# Antibody variants against ribosomal protein uL23

The target is large ribosomal subunit protein uL23 from Thermus thermophilus.

Target sequence: MKTAYDVILAPVLSEKAYAGFAEGKYTFWVHPKATKTEIKNAVETAFKVKVVKVNTLHVRGKKKRLGRYLGKRPDRKKAIVQVAPGQKIEALEGLI

Starting antibody Fv, numbered sequentially along each chain: VH: QITLKESGPTLVKPTQTLTLTCTVSGFDVEYYIFHWIRQPPGKALEWLGVIEWDGEKSYNAAFMSRLTITKDNSKNQVVLTMNNMDPVDTATYYCARATFVIRAMQYWGQGTLVTVSS VL: DIQMTQSPSSLSASVGDRVTITCKASQDRIVKLAWYQQKPGKAPKLLIYDASKRFTGVPDRFSGSGYGTDFTFTISSLQPEDIATYFCQQEYKNSATFGQGTKLEIK

The predicted pose of the binder on its target:
């Protein structure tokens, strides 16, 4: 990992992930080899928040969208990041 | 260790279709944002289009009828296809990477000159 | 589409001078604005993003400011290696537009 911006790939914008915003929880696709410490530092640097907890999940590769995409997808990693009470990542909340 | 490299034909005849490939190393193209930009000799940068981190595409209105941008995750490549080339399309073509966090174009390929002439 | 107009088109300055380049958007919108440096025969390099944030490794003498339609790029003390063409670039709703460029030369 070279920078915070190489660790955080993209937001996860599902209804479940969006519901977590009220609890200060934000979900990202992250680099597969990123550690919890790297993810914590990356989120704190990128969004100027304090991260109190990071949970990671391995997501197995599967085919994407029937009829539009053929081929094997690589495995992915999600991170659920809990920010300190009273803090928000406004950049994500503006995406809806 | 992050690199982008544009490859494809350097000479194209008018009306032909141009296909340029941006080959990427050091990261997986699936998770990132890729732009195509061109620069006619001695002129300004001209944005062509983007393929977003989720696969959504946006094109410059002046070119949208002629452009297609795709990702090939298995080859770690981003592909530009531009139909009906004309001599005014002679330019250096660049691919560039952005991220969700920093949407500006952080890493650029070296560019490839495409000449359109009979 | 949003048009971006840079001023001046070219500029000649001495080493140590404060250099200012402006970029104006044709529409009053909240945009993400970036500044790039391009040396002859090379690809552009990112200097400033989000109007005012320096990208990693960019010297402190480079800065940006502005919002709405009016944006400013400043080199606080011009160095010989700063000879280049400078471009602004806006992003709005996943679309981008570059300014026409400002060629910077040393007197």
């Amino acid at each position: 990992m070279k920078t915070a911006y190489d660790v955080i790939l993209a937001p996860v914008l599902s209804e479940k992930a969006y519901a977590g915003f009220a609890e200060g929880k934000y979900t990202f696709w992250v680099h597969p080899k990123a550690t919890k410490t790297e993810i914590k530092n990356a989120v704190e640097t990128a969004f100027k928040v304090k991260v109190v907890k990071v949970n990671t999940l391995h997501v197995r590769g599967k085919k994407k969208r029937l009829g539009r995409y053929l081929g094997k997808r690589p495995d992915r990693k999600k991170a659920i990041v809990q920010v300190a009470p009273g803090q928000k990542i406004e950049a994500l909340e503006g995406l809806i | 260790q992050i690199t982008l490299k544009e490859s494809g034909p350097t000479l194209v005849k008018p009306t032909q279709t141009l296909t340029l490939t941006c080959t990427v190393s050091g990261f997986d193209v699936e998770y990132y944002i890729f732009h195509w930009i061109r620069q006619p000799p001695g002129k300004a940068l001209e944005w062509l289009g983007v393929i977003e981190w989720d696969g959504e595409k946006s094109y410059n209105a002046a070119f949208m009828s002629r452009l297609t941008i795709t990702k090939d995750n298995s080859k770690n490549q981003v592909v530009l296809t531009m139909n009906n080339m004309d001599p005014v399309d002679t330019a250096t073509y660049y691919c560039a990477r952005a991220t969700f966090v920093i949407r500006a174009m952080q890493y650029w390929g070296q560019g490839t000159l495409v000449t359109v002439s009979s | 589409d949003i048009q971006m107009t840079q001023s001046p088109s070219s500029l000649s300055a001495s080493v140590g001078d404060r250099v200012t380049i402006t970029c104006k958007a044709s529409q009053d919108r909240i945009v993400k604005l970036a500044w790039y440096q391009q040396k002859p025969g090379k690809a552009p390099k990112l200097l400033i993003y989000d109007a005012s944030k320096r990208f990693t490794g960019v010297p402190d003498r480079f800065s940006g400011s502005g919002y709405g339609t009016d944006f400013t790029f400043t080199i606080s003390s011009l160095q010989p290696e700063d000879i280049a063409t400078y471009f602004c670039q806006q992003e709005y709703k996943n679309s981008a537009t570059f300014g026409q460029g400002t060629k910077l030369e040393i007197k």

All structures and binding outcomes here come from a prediction model, not from measurement.

Design 1. Heavy I102L, in CDR-H3, is predicted to boost binding. Leucine rests against target Tyr5 as isoleucine did, but the antibody shifts: heavy Tyr32 gains a hydrogen bond to the backbone of target Asp6, while heavy Glu30 loses its salt bridge to target Arg73. Moving the side chain's branch point may let the loops settle more favorably. This design becomes the parent, on which further replacements are made.

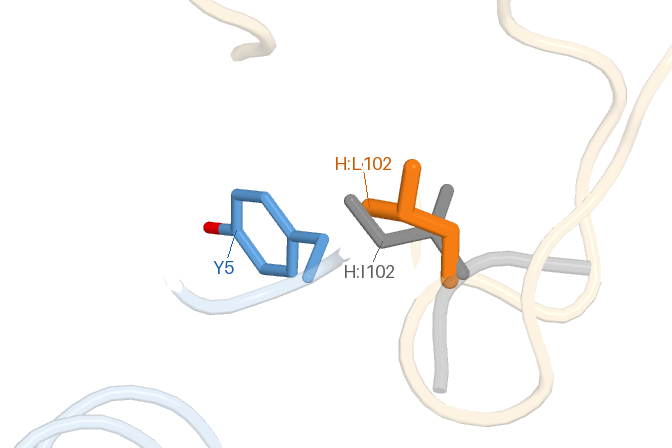
Heavy I102L beside target Tyr5, with the old side chain gray, the new one orange and the target blue. Dashes in these pictures mark polar contacts in a single prediction; some don't hold up in repeat predictions, and the text doesn't count them.

Design 2. With heavy Y32H, heavy T99Y and light Y49E, predicted affinity falls sharply. In the parent, heavy Tyr32 touches target Asp6 and Leu9, while heavy Thr99 and light Tyr49 meet target Tyr5. The model cannot place the variant reliably. Removing two contacting tyrosines is a plausible cause, but no single replacement can be blamed. The parent stays.

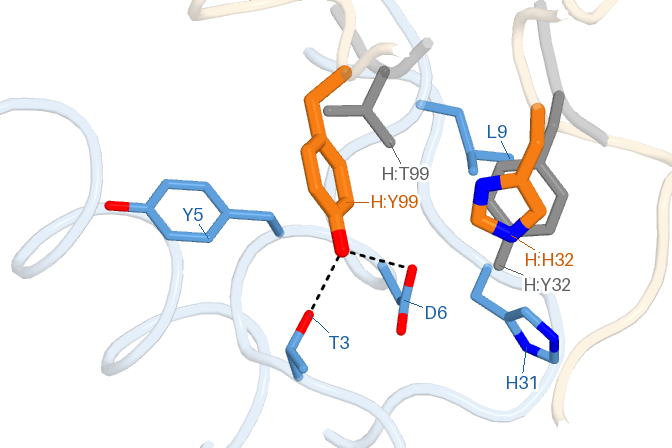
Heavy T99Y and Y32H with target Tyr5, Asp6 and Leu9.

Design 3. Heavy T99Y alone leaves predicted affinity about level. Tyrosine keeps the contact with target Tyr5 and adds a hydrogen bond to target Asp6, but light Tyr49 stops packing against target Tyr5, perhaps offsetting the gain. The replacement is not kept, and by itself it does not account for the fall in design 2.

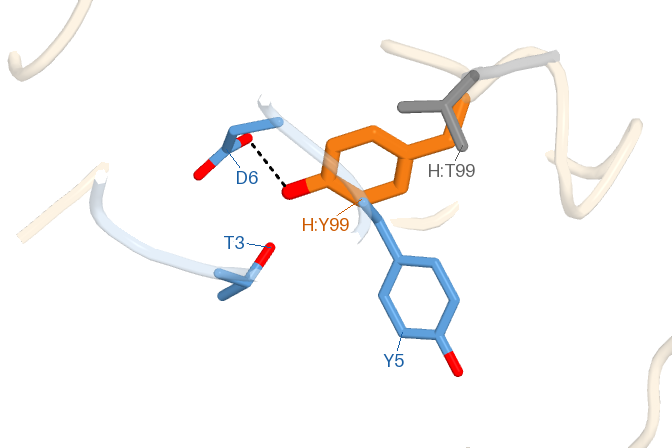
Heavy T99Y with target Thr3, Tyr5 and Asp6.

Design 4. Heavy W53I, heavy F100M and light K32M make the antibody far less likely to bind, by the model. In the parent, heavy Trp53 lies against target Ala10, Trp29 and Arg76, and heavy Phe100 against target Ala10, Pro11, Leu92 and Leu95; light Lys32 only grazes the target. No dependable pose emerges. The two aromatic side chains probably cover this largely nonpolar surface better than their substitutes, though neither is tested alone. The set is discarded.

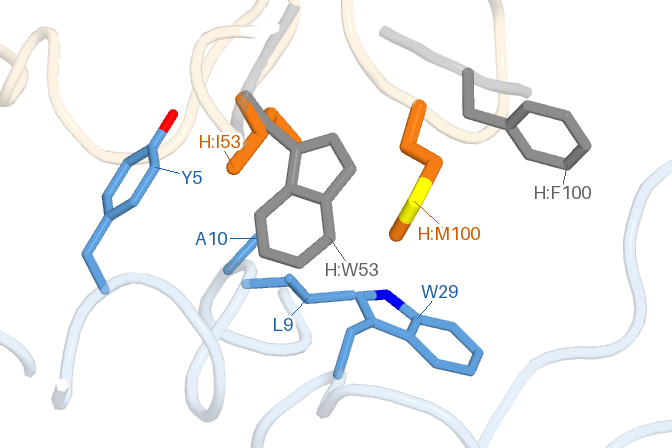
Heavy F100M and W53I with target Tyr5, Leu9, Ala10 and Trp29, the parent overlaid on the new pose.

Design 5. Heavy Y32N is predicted to diminish binding. Tyrosine reaches from CDR-H1 to target Asp6 and Leu9, whereas asparagine makes no lasting contact, presumably because it is too short. The antibody shifts, and new salt bridges from heavy Glu30 to target Lys62 and Arg73 apparently fail to compensate. The parent is retained.

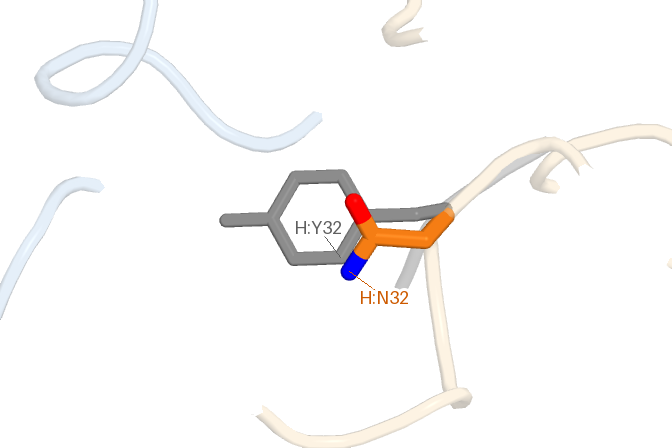
Heavy Y32N, with the parent overlaid on the new pose and no target residue near enough to draw.

Design 6. After heavy R97I, predicted affinity falls. The arginine, at the base of CDR-H3, forms a salt bridge with target Asp6 that isoleucine cannot supply. Losing that pairing or altering the loop's support could be responsible, but the new pose is too uncertain to tell. Arginine stays.

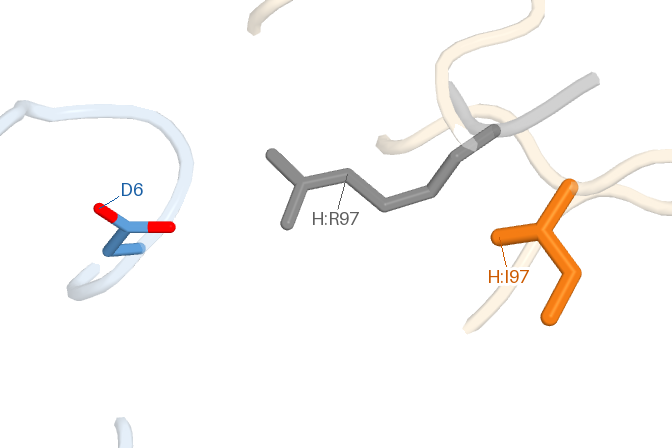
Heavy R97I with target Asp6.

Design 7. Heavy Y31F makes binding more likely, by the model. Tyrosine touched target Leu9 and Pro32; in a shifted pose, phenylalanine meets target Ala10, Trp29 and Arg76. Without its hydroxyl, the ring may be easier to bury against these strand residues. Heavy Glu30 also gains a salt bridge to target Arg76, and heavy Trp53 reaches target Pro11 and Leu13, although heavy Tyr32 lets go of target Asp6. This is the new parent.

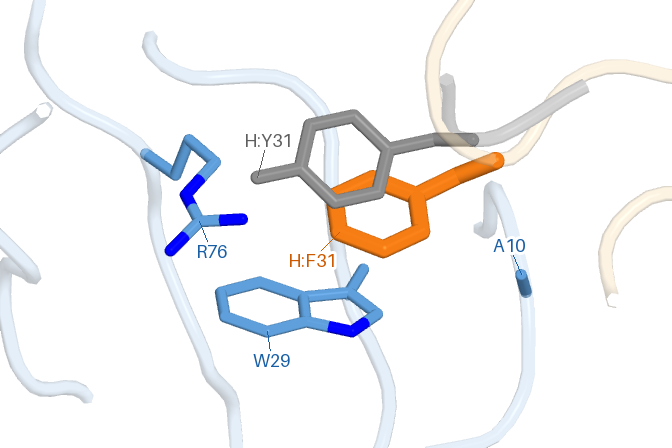
Heavy Y31F with target Ala10, Trp29 and Arg76, the previous parent overlaid on the new pose.

Design 8. Heavy E52Y, heavy T99Q and light I30P together leave predicted binding essentially unchanged. Where threonine only brushed target Tyr5, glutamine packs against it and hydrogen-bonds to the backbone of target Tyr5 and Ile8. The other two positions make no persistent contact before or after. The pose moves, and lost packing, including that of heavy Phe31 on target Ala10, may cancel the gains. Nothing is carried forward.

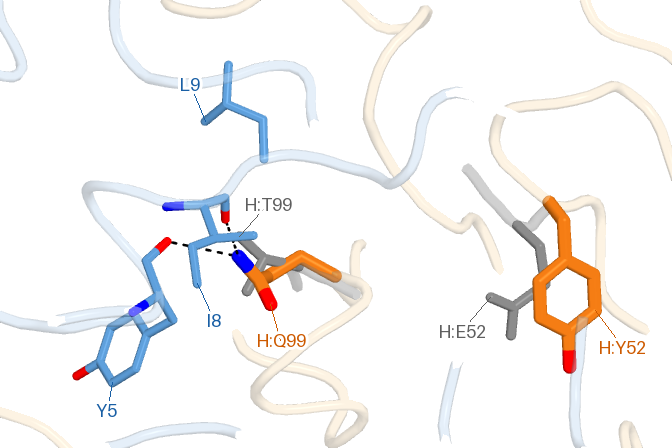
Heavy T99Q and E52Y with target Tyr5, Ile8 and Leu9.

Design 9. Heavy E52L, in CDR-H2, is predicted to diminish binding greatly. The glutamate has no stable target contact, and the variant cannot be positioned with confidence, so contacts do not explain the result. Tyrosine was tolerated here in design 8, which argues against a simple need for charge. The parent stands.

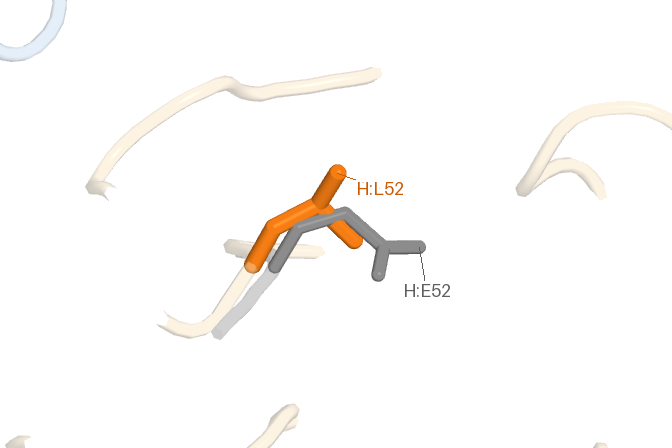
Heavy E52L, with the parent overlaid on the new pose and no target residue within drawing range.

Design 10. With heavy Q106Y, predicted affinity rises. Glutamine only skimmed target Tyr5 and Asp6, while tyrosine hydrogen-bonds to that aspartate. Light Phe55 now packs against target Tyr5, and light Thr56 hydrogen-bonds to it. The longer, stiffer side chain may help both chains close around this part of the target. The design becomes the parent.

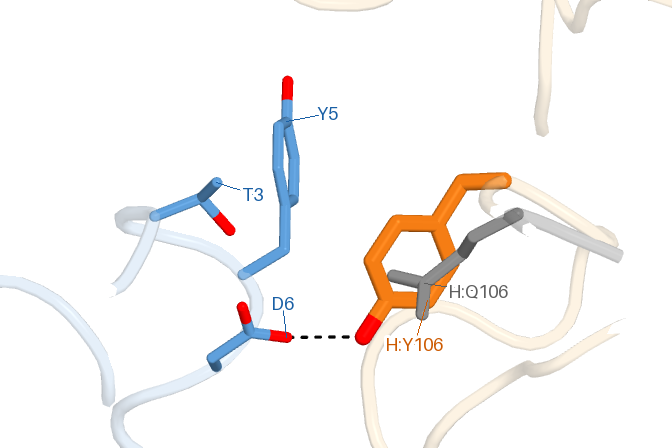
Heavy Q106Y with target Thr3, Tyr5 and Asp6.

Design 11. Light I30P makes no appreciable difference to predicted affinity. Neither isoleucine nor proline engages the target steadily from this CDR-L1 position, which fits the neutral outcome. The replacement is dropped.

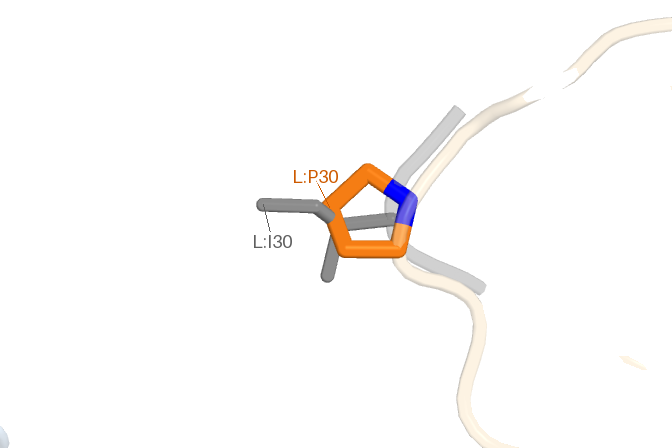
Light I30P, with no target residue close enough to show.

Design 12. Heavy T99Q, light N94R and light A96S are together predicted to boost binding. Glutamine replaces threonine's glancing contacts with hydrogen bonds to the backbone of target Tyr5 and Ile8, a role suited to its longer reach and amide group. In CDR-L3, previously out of contact at both positions, light Arg94 just reaches target Leu95 and light Ser96 stays clear. Heavy Val101 gains packing on target Tyr5, while heavy Arg97 loses its salt bridge. Glutamine made the same bonds without net benefit in design 8, so the credit belongs to the set. All three enter the parent.

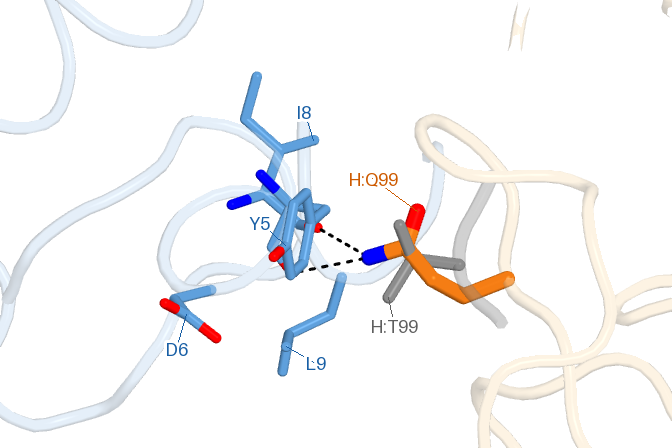
Heavy T99Q with target Tyr5, Asp6, Ile8 and Leu9.

Design 13. Light R94G leaves the antibody about as likely to bind, by the model. Glycine gives up the faint contact with target Leu95, which heavy Phe100 now touches. The arginine side chain therefore seems dispensable, but the parent is unchanged.

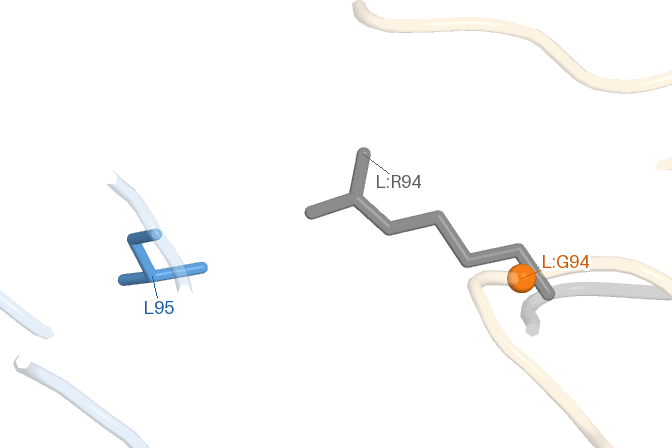
Light R94G with target Leu95.

Design 14. With heavy D28Q, heavy F31W and light F55V, predicted affinity falls. Neutral glutamine forfeits the aspartate's salt bridges to target Arg73 and Arg76, and heavy Glu30 loses its own as the pose shifts. Tryptophan leaves target Trp29 and spreads toward target Pro32, Pro74 and Asp75, while valine still touches target Tyr5. Lost charge pairing is a likely cause, though the replacements are not separated. None is kept.

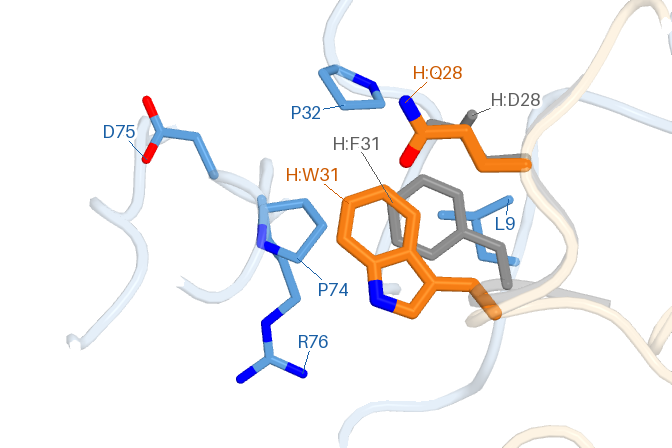
Heavy F31W and D28Q with target Leu9, Pro32, Pro74, Asp75 and Arg76, the parent overlaid on the new pose.

The best overall is design 12, carrying heavy Y31F, T99Q, I102L and Q106Y with light N94R and A96S. By the model, it is far more likely to bind than the starting antibody, and its interface is predicted with moderate confidence.

Final sequence: VH: QITLKESGPTLVKPTQTLTLTCTVSGFDVEFYIFHWIRQPPGKALEWLGVIEWDGEKSYNAAFMSRLTITKDNSKNQVVLTMNNMDPVDTATYYCARAQFVLRAMYYWGQGTLVTVSS VL: DIQMTQSPSSLSASVGDRVTITCKASQDRIVKLAWYQQKPGKAPKLLIYDASKRFTGVPDRFSGSGYGTDFTFTISSLQPEDIATYFCQQEYKRSSTFGQGTKLEIK

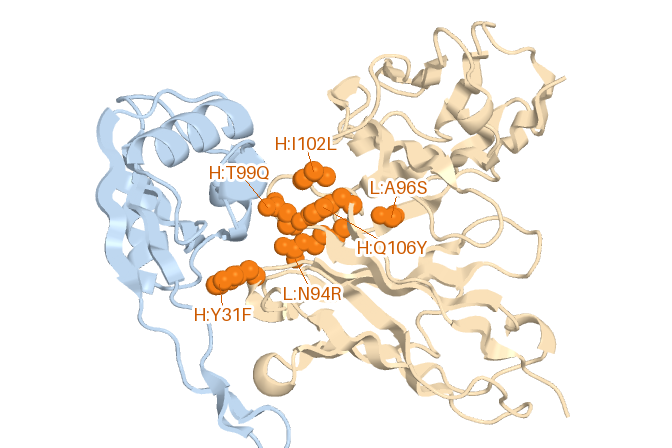
The final complex, with the target pale blue, the antibody pale orange and side chains that differ from the start as orange spheres.

The predictions favor a binder that surrounds target Tyr5 and its neighbors. Aliphatic heavy Val101 and Leu102 and aromatic light Phe55 supply packing, while light Thr56 and heavy Gln99 supply hydrogen bonds. Tyrosine is preferred to glutamine at heavy 106, near target Asp6. Aromatic heavy Phe31, Trp53 and Phe100 cover the nonpolar surface formed by target Leu9 to Pro11, Trp29 and Leu92, and acidic residues at heavy 28 and 30 pair with target Arg73 and Arg76.

The predictions disfavor heavy Y32N, R97I and E52L, even though the original residues are not among the main final contacts. They also disfavor combinations that strip aromatic rings from the interface or break up its acid–arginine pairs. Extra contacts alone offer no assurance of higher predicted affinity when existing ones are lost in exchange.